Substitutions in a nanobody designed against a Parcubacteria four-helix bundle protein

The nanobody covers a mostly helical patch on its target, a four-helix bundle protein from the Parcubacteria group. Two helical stretches and a short loop form this surface, on which leucines and valines lie among acidic residues and histidines.

Target sequence: MDAQKTANSEKYHERLHRVMDEYVHLVYDVSRSFPKEEQYGATSQLRRASLSIILNYVEGYARQRTAVHKNFLEISYGSLKESSYLTTFACSEKWLLKNDLAHLQVLEGEIGAMLWGILRNM

Starting nanobody sequence: QVQLVESGGGLVQAGDSLRLSCAASGLTSSIQRMGWFRQAPGREREFVASIHVSIGSTYGTDSVKGRFAISRDNAKNTMYLQMNSLKPEDTAVYYCAARLKSTTDAEFGYWGQGTQVTVSS

Modelled complex:
Amino acid sequence: MDAQKTANSEKYHERLHRVMDEYVHLVYDVSRSFPKEEQYGATSQLRRASLSIILNYVEGYARQRTAVHKNFLEISYGSLKESSYLTTFACSEKWLLKNDLAHLQVLEGEIGAMLWGILRNM
Amino acid sequence: QVQLVESGGGLVQAGDSLRLSCAASGLTSSIQRMGWFRQAPGREREFVASIHVSIGSTYGTDSVKGRFAISRDNAKNTMYLQMNSLKPEDTAVYYCAARLKSTTDAEFGYWGQGTQVTVSS
């Protein structure tokens, strides 16, 4: 048993979970200023996509079979891409400031790199 | 209403460190995000770094990444910018700014008067 390798893996998952959680909270915060008419449109779609990132990640790790686990992580990754488009779209509509988009994009990039790192080794 | 007062600016040499402070007063429980901006002579005001008050998430621009660190003492309603490895191009007036909790106000609406930072080579 490699205790250092196990501890490093646990730190990796803890960090990814923390970054996903931070990202979702920021999405909910910045989308409060989206136009009211988007309540059931872009606002709803962005919040659902961003929440799906962490929910599918968590559910994947609750599954015993690697193929099922991998499928949930792939859905998480897809939700990240959906969320990334919607935040970019919101900025182009001027609902989201460029600095707030840049902050979200740093987190999106980190989540994407970490998810890809897990997925390519499964 | 929110009032912001910057302090800690000054004249330093390249490679030195400075810590800027921004004391917030008034309706400080309404603050969602605080940030630092800077304006060099003849240039547009530019974003430097920000901190989300309740979440604690921070972001800084690439030009200061790894050199500047933003933090906040919630009990004192004071935001800090620790500036390390200062360069002459960091010379500017540094402004503290605040954005309030609001579904309709996405911009920084409250600004301090600025504090001068001058970095000589």
């Amino acid at each position: 048993m490699d205790a250092q390798k196990t501890a490093n893996s646990e730190k990796y998952h803890e960090r990814l979970h923390r970054v996903m959680d931070e990202y979702v909270h920021l999405v909910y915060d910045v989308s409060r200023s989206f136009p009211k008419e988007e309540q059931y449109g872009a606002t709803s779609q962005l919040r659902r996509a961003s929440l799906s990132i962490i929910l599918n990640y968590v559910e994947g790790y609750a599954r015993q079979r690697t193929a099922v686990h991998k499928n949930f992580l792939e859905i998480s990754y897809g939700s990240l891409k959906e969320s990334s488009y919607l935040t970019t779209f919101a900025c182009s509509e001027k609902w989201l400031l460029k600095n707030d988009l840049a902050h979200l994009q740093v987190l999106e990039g980190e989540i994407g790199a970490m998810l890809w790192g897990i997925l390519r080794n499964m | 209403q929110v009032q912001l007062v910057e302090s800690g600016g000054g004249l330093v040499q390249a490679g030195d460190s400075l810590r800027l402070s921004c004391a917030a007063s008034g309706l400080t429980s309404s603050i969602q995000r605080m940030g630092w901006f800077r304006q060099a002579p003849g240039r547009e005001r530019e974003f430097v770094a920000s901190i989300h008050v309740s979440i604690g998430s921070t972001y800084g621009t690439d030009s200061v990444k790894g050199r500047f660190a933003i933090s906040r003492d919630n009990a004192k309603n004071t935001m800090y910018l620790q500036m390390n490895s200062l360069k002459p191009e960091d010379t500017a007036v540094y402004y503290c700014a605040a954005r309030l909790k609001s579904t309709t106000d996405a911009e920084f609406g409250y600004w301090g008067q600025g504090t001068q930072v001058t970095v000589s080579s």

All structures and changes in binding described here are computed from modelled interfaces, and none is measured. Residues are numbered sequentially along each chain, without an antibody numbering scheme. Each mutant is made from, and compared with, the best design so far, called the template.

(1) The substitution p.Ile55Val shortens a side chain in CDR2, the second of the nanobody's three binding loops, where it rests against target His25 and Leu26. It is predicted to weaken binding greatly, and the starting design remains the template. The mutant cannot be placed reliably on the target, so its contacts are unknown. Valine keeps the branching and hydrophobicity of isoleucine, which suggests that the reach of one extra carbon matters here.

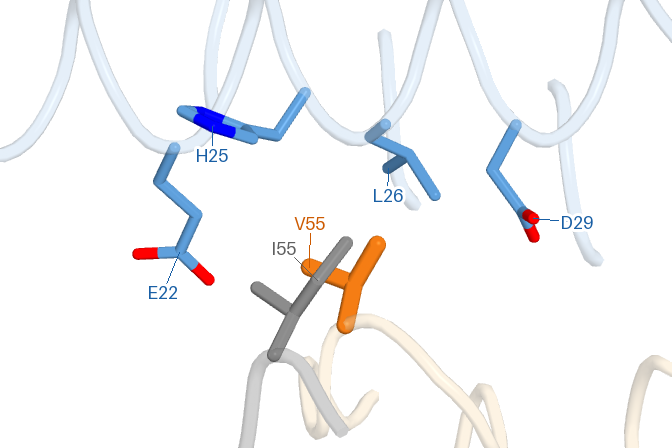
Close-up of p.Ile55Val, with the old side chain in gray, the new one in orange, and target Glu22, His25, Leu26 and Asp29 in blue. These views use one predicted model apiece and draw its polar contacts as dashes; the text follows the consensus of the predictions, so the two can differ.

(2) In CDR3, p.Asp105Ser replaces an aspartate that has no consistent contact with the target. This mutant is a better predicted binder and becomes the template. Ser105 only grazes target Ser33, but binder Gln32 gains a hydrogen bond to the backbone of target Asp29, and binder Phe108 settles against target Leu97. The benefit may be indirect, arising from an adjusted loop or from less negative charge facing a partly acidic surface.

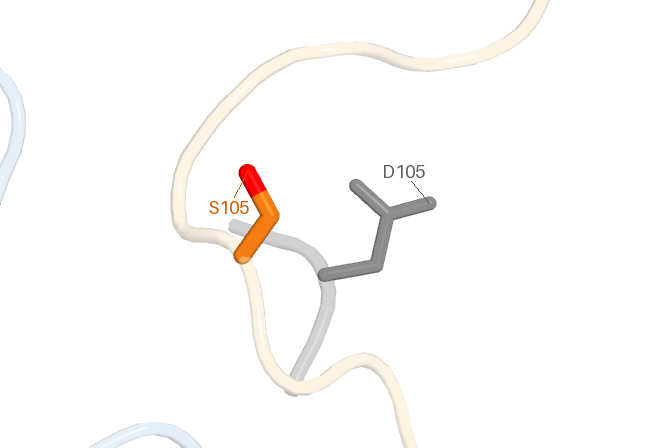
The site of p.Asp105Ser, with no target residue near enough to be drawn.

(3) The substitution p.Tyr59Trp enlarges a CDR2 ring that lies across target Ala102, His103 and Val106. It is predicted to be severely damaging and is not kept. Tryptophan meets the same residues and adds a hydrogen bond to the backbone of target Asn99, so the contacts do not explain the result. The bulkier ring may fit this helix face less comfortably.

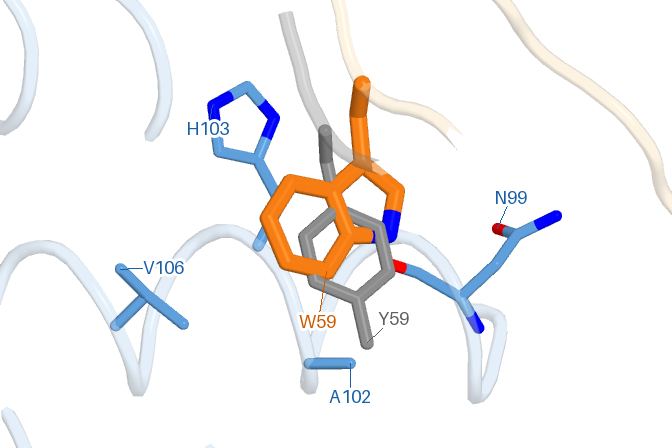
Close-up of p.Tyr59Trp with target Asn99, Ala102, His103 and Val106.

(4) With p.Tyr59Gln, a flexible amide replaces the same ring over target Ala102, His103 and Val106. The change is expected to hurt badly, and the template keeps its tyrosine. No dependable bound arrangement emerges. Glutamine can form hydrogen bonds, but probably cannot supply the broad, flat surface that tyrosine lays on the helix.

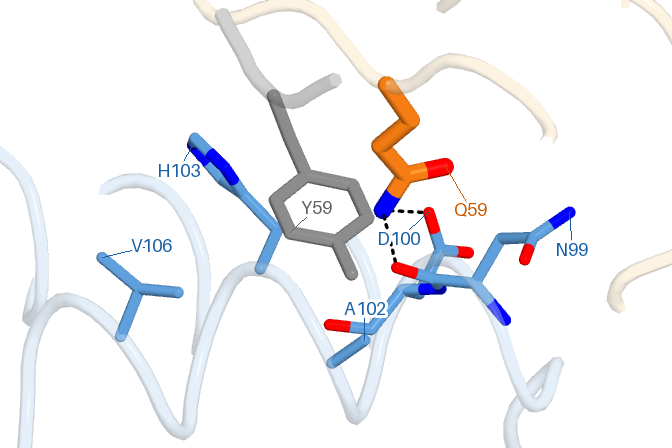
Close-up of p.Tyr59Gln with target Asn99, Asp100, Ala102, His103 and Val106.

(5) The substitution p.Ser57His alters a CDR2 serine that sits against target Glu22 and hydrogen-bonds to both it and target His103. The mutant is a far poorer predicted binder and is set aside. Its position on the target is uncertain. A small hydroxyl group can link the two helices at close range, where an imidazole ring is probably too large.

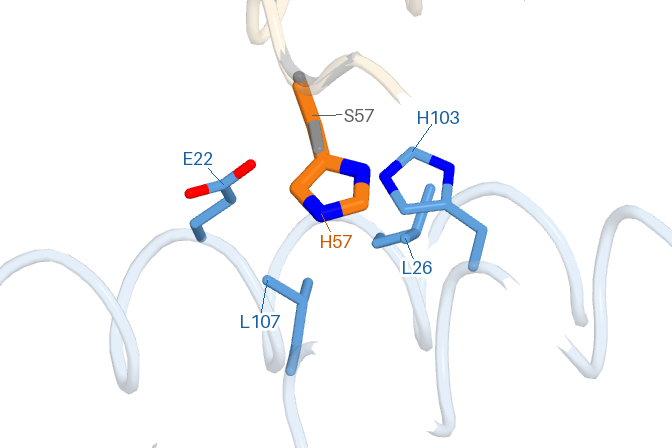
The p.Ser57His mutant overlaid on the template's pose, with target Glu22, Leu26, His103 and Leu107.

(6) In p.Tyr59Val, a short, branched side chain takes the place of the ring covering target Ala102, His103 and Val106. Binding is predicted to weaken sharply, and the template is unchanged. The modelled complex is too uncertain to yield contacts. Taken with the tryptophan and glutamine results, this suggests that the site depends on tyrosine's particular size and shape, beyond hydrophobicity or polarity alone.

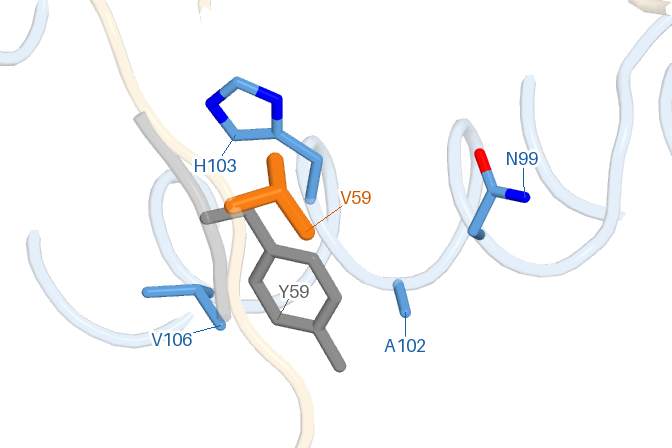
The p.Tyr59Val mutant overlaid on the template's pose, with target Asn99, Ala102, His103 and Val106.

(7) The substitution p.Arg33Gly removes a CDR1 side chain that forms a salt bridge with target Asp100 and a hydrogen bond with target His103. It is predicted to be highly damaging, so arginine stays. Glycine makes no lasting contact with the target. Loss of the charge pair is the likeliest cause, although added backbone flexibility may contribute.

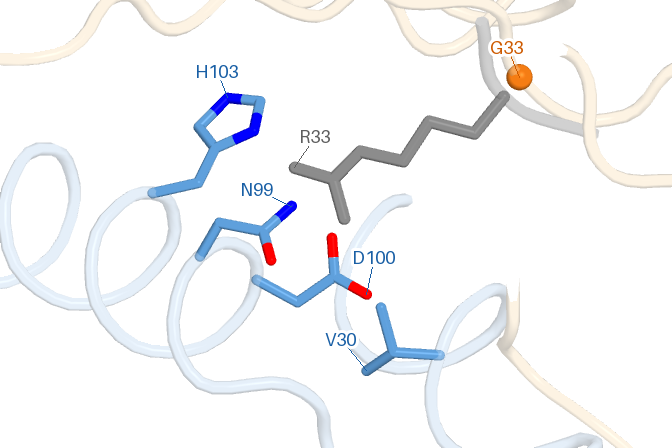
Close-up of p.Arg33Gly with target Val30, Asn99, Asp100 and His103.

(8) In CDR2, p.Ser54Arg puts a long, positive side chain in place of a serine that does not steadily touch the target. It is predicted to strengthen binding and enters the template. Arg54 forms a salt bridge with target Asp29, and binder Ser57 now also leans on target Leu26. Arginine probably helps by reaching a carboxylate too distant for serine, without giving up an existing contact.

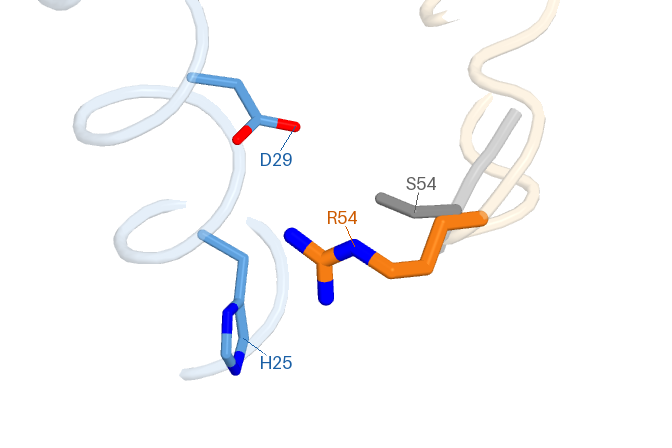
Close-up of p.Ser54Arg with target His25 and Asp29.

(9) The substitution p.Phe108Ile exchanges the CDR3 ring resting on target Leu97 for a branched aliphatic group. The result is a much poorer predicted binder, which is not carried forward. No well-defined complex is obtained. Isoleucine is also hydrophobic, so the ring's shape probably matters, either in meeting the target or in supporting CDR3 itself.

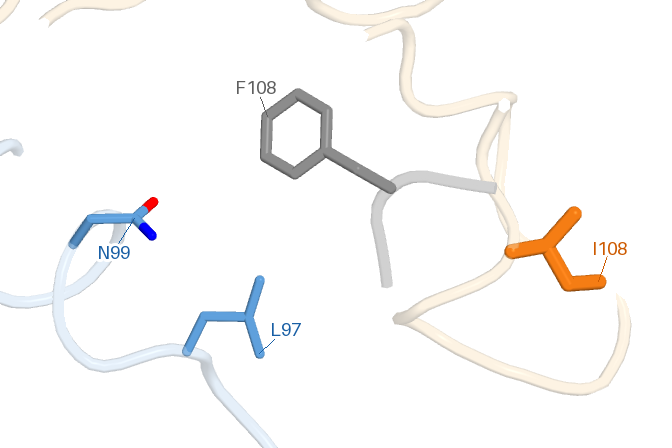
The p.Phe108Ile mutant overlaid on the template's pose, with target Leu97 and Asn99.

(10) The substitution p.Ser57His is now made in the template carrying Arg54, where the serine touches target Glu22 and Leu26 and hydrogen-bonds to target Glu22 and His103. It is again expected to hurt greatly, and serine is retained. This mutant also lacks a reliable placement. The nearby salt bridge apparently cannot compensate for what is probably a crowded ring between the helices.

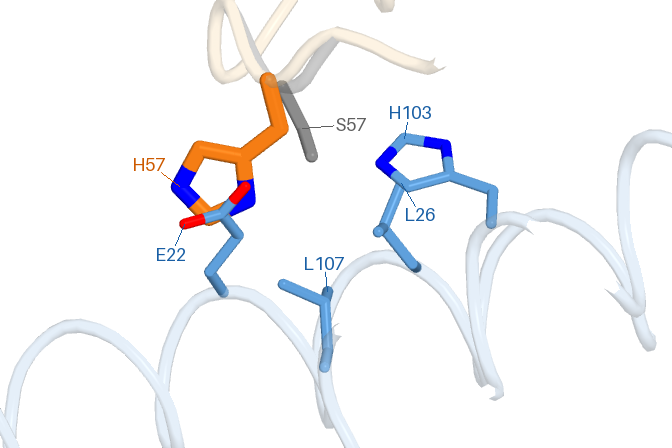
The p.Ser57His mutant overlaid on the pose of the Arg54 template, with target Glu22, Leu26, His103 and Leu107.

(11) In CDR3, p.Ala106Pro replaces an alanine that only brushes target Ser33, Trp95 and Leu97. The substitution is predicted to be advantageous and is adopted. Proline fits more closely against Trp95 and Leu97 in the target's loop. Its ring adds nonpolar surface and restricts the backbone, and either effect could account for the gain.

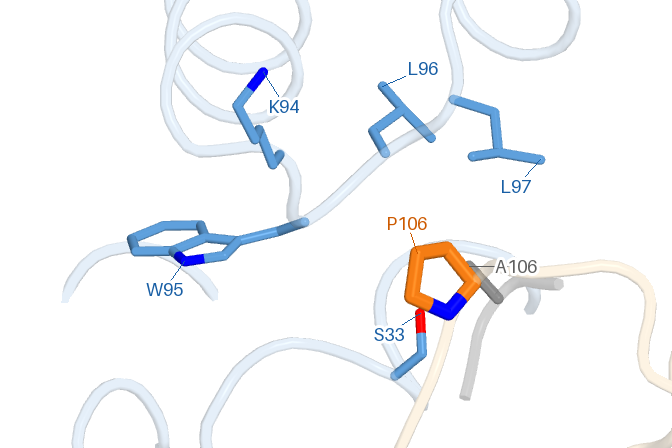
Close-up of p.Ala106Pro with target Ser33, Lys94, Trp95, Leu96 and Leu97.

(12) The substitution p.Thr103Asp introduces a negative charge at a CDR3 position in light contact with target Arg32 and Ser33. It is predicted to weaken binding and is dropped. The aspartate has no stable partner on the target, despite the nearby arginine. Binder His52 gains packing against target Asp29, while binder Phe108 leaves target Leu97. As at binder position 105, an acidic residue may unsettle the loop or suit this surface poorly.

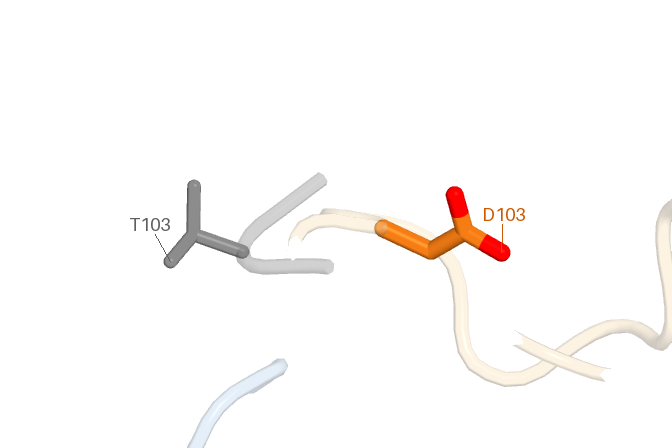
The site of p.Thr103Asp, with the template overlaid on the mutant's pose and no target residue near enough to be drawn.

(13) With p.His52Trp, a larger ring replaces a CDR2 histidine that lies against target Leu26 and hydrogen-bonds to target Asp29. The change is expected to help, and the mutant becomes the template. Trp52 covers target Leu26, Asp29 and Val30 and hydrogen-bonds to target His103. Binder Arg33 shifts its hydrogen bond from target His103 to Asn99, and binder Ser57 no longer leans on target Leu26. The indole probably fills the nonpolar space between the helices more completely.

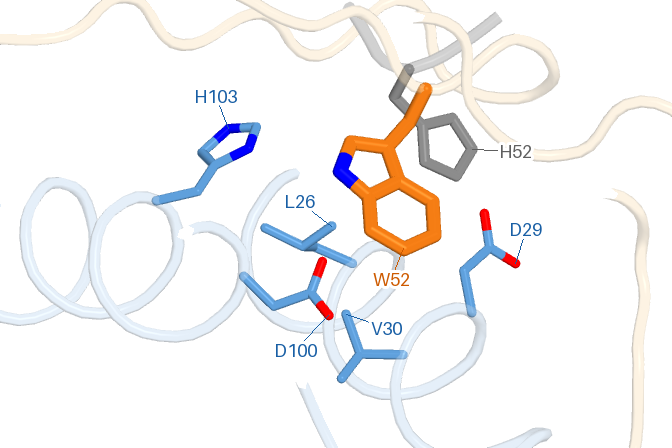
Close-up of p.His52Trp with target Leu26, Asp29, Val30, Asp100 and His103.

(14) The mutant p.Gln32Asn + p.Arg33Lys + p.Arg99Leu + p.Thr103Ser alters two loops at once. In CDR1, Gln32 hydrogen-bonds to the backbone of target Asp29, while Arg33 pairs with target Asp100 and hydrogen-bonds to target Asn99. In CDR3, Arg99 also pairs with target Asp100, and Thr103 skims target Arg32, Ser33 and Phe34. The combination is predicted to strengthen binding, and all four substitutions are kept. Binder Asn32 preserves the backbone hydrogen bond and Lys33 the salt bridge, whereas Leu99 has no persistent contact and Ser103 stays peripheral. Binder Lys101 and Glu107 come to rest on target Arg32 and Leu97, respectively. Against this, binder Trp52 loses its hydrogen bond, Phe108 loses its packing on target Leu97, and Arg54 lies near the like charge of target Arg32. One positive partner seems sufficient for target Asp100, but no single substitution can be credited with the gain.

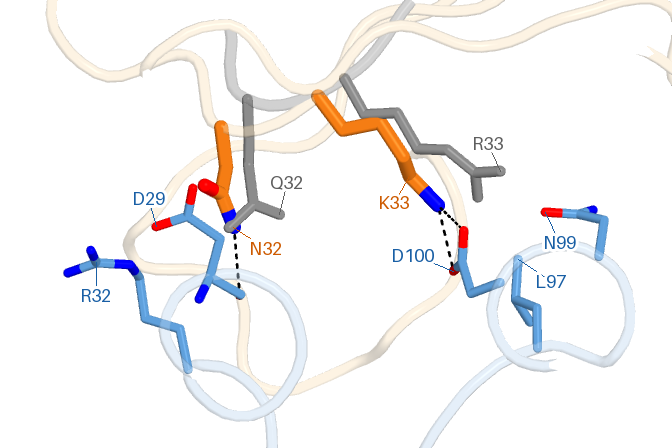
Close-up of p.Gln32Asn + p.Arg33Lys with target Asp29, Arg32, Leu97, Asn99 and Asp100.

(15) The substitution p.Thr58Glu changes a CDR2 residue whose backbone hydrogen-bonds to target His103. It is predicted to be tolerated, with essentially no change in binding, and the template keeps threonine. Glu58 makes only glancing contact with target His103. Since the original bond comes from the main chain, the side chain may matter little here.

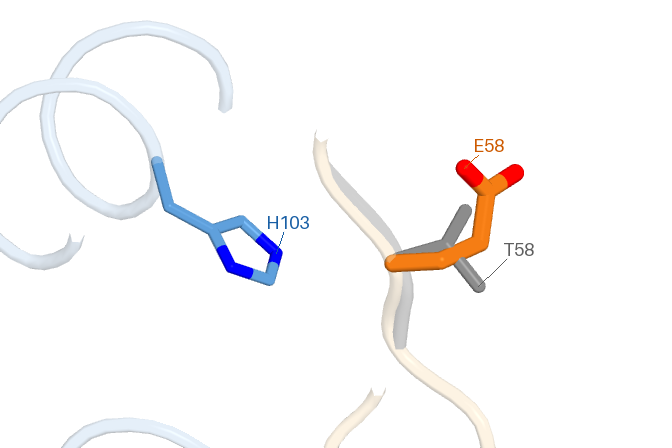
Close-up of p.Thr58Glu with target His103.

The best design overall is mutant 14, a far better predicted binder than the starting nanobody, with a confidently modelled interface. It carries p.Gln32Asn + p.Arg33Lys + p.His52Trp + p.Ser54Arg + p.Arg99Leu + p.Thr103Ser + p.Asp105Ser + p.Ala106Pro.

Final nanobody sequence: QVQLVESGGGLVQAGDSLRLSCAASGLTSSINKMGWFRQAPGREREFVASIWVRIGSTYGTDSVKGRFAISRDNAKNTMYLQMNSLKPEDTAVYYCAALLKSSTSPEFGYWGQGTQVTVSS

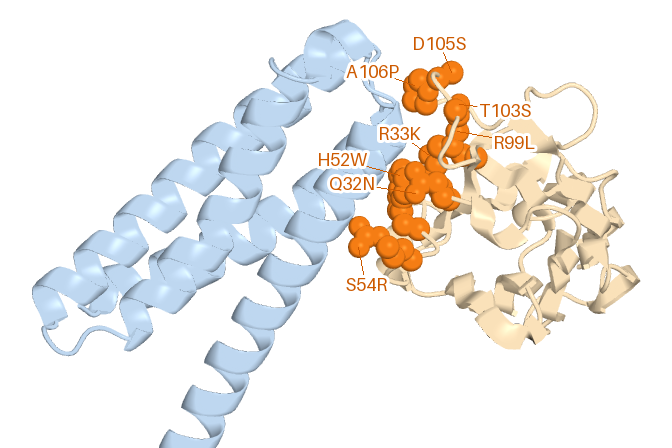
The whole final complex, with the target in pale blue, the nanobody in pale orange, and side chains that differ from the start as orange spheres.

The predictions favor a binder whose CDR2 fits closely across both target helices. They call for a large aromatic at position 52 over target Leu26 and Val30, isoleucine at 55 against target His25 and Leu26, a small hydrogen-bonding residue at 57 between target Glu22 and His103, and tyrosine at 59 on target Ala102, His103 and Val106. Around this core, they favor positive partners for the target's aspartates: arginine at binder position 54 for Asp29, and lysine or arginine at 33 for Asp100.

In CDR3, the predictions prefer proline at 106 against the target's hydrophobic loop. Phenylalanine is preferred to isoleucine at 108, although its contact with the target does not persist in the final design. The changes expected to hurt, and so to be avoided, are shortening binder Ile55, putting a bulky ring at 57, exchanging Tyr59 for a larger or nonaromatic residue, removing the basic side chain at 33, and placing aspartate at 103 or 105.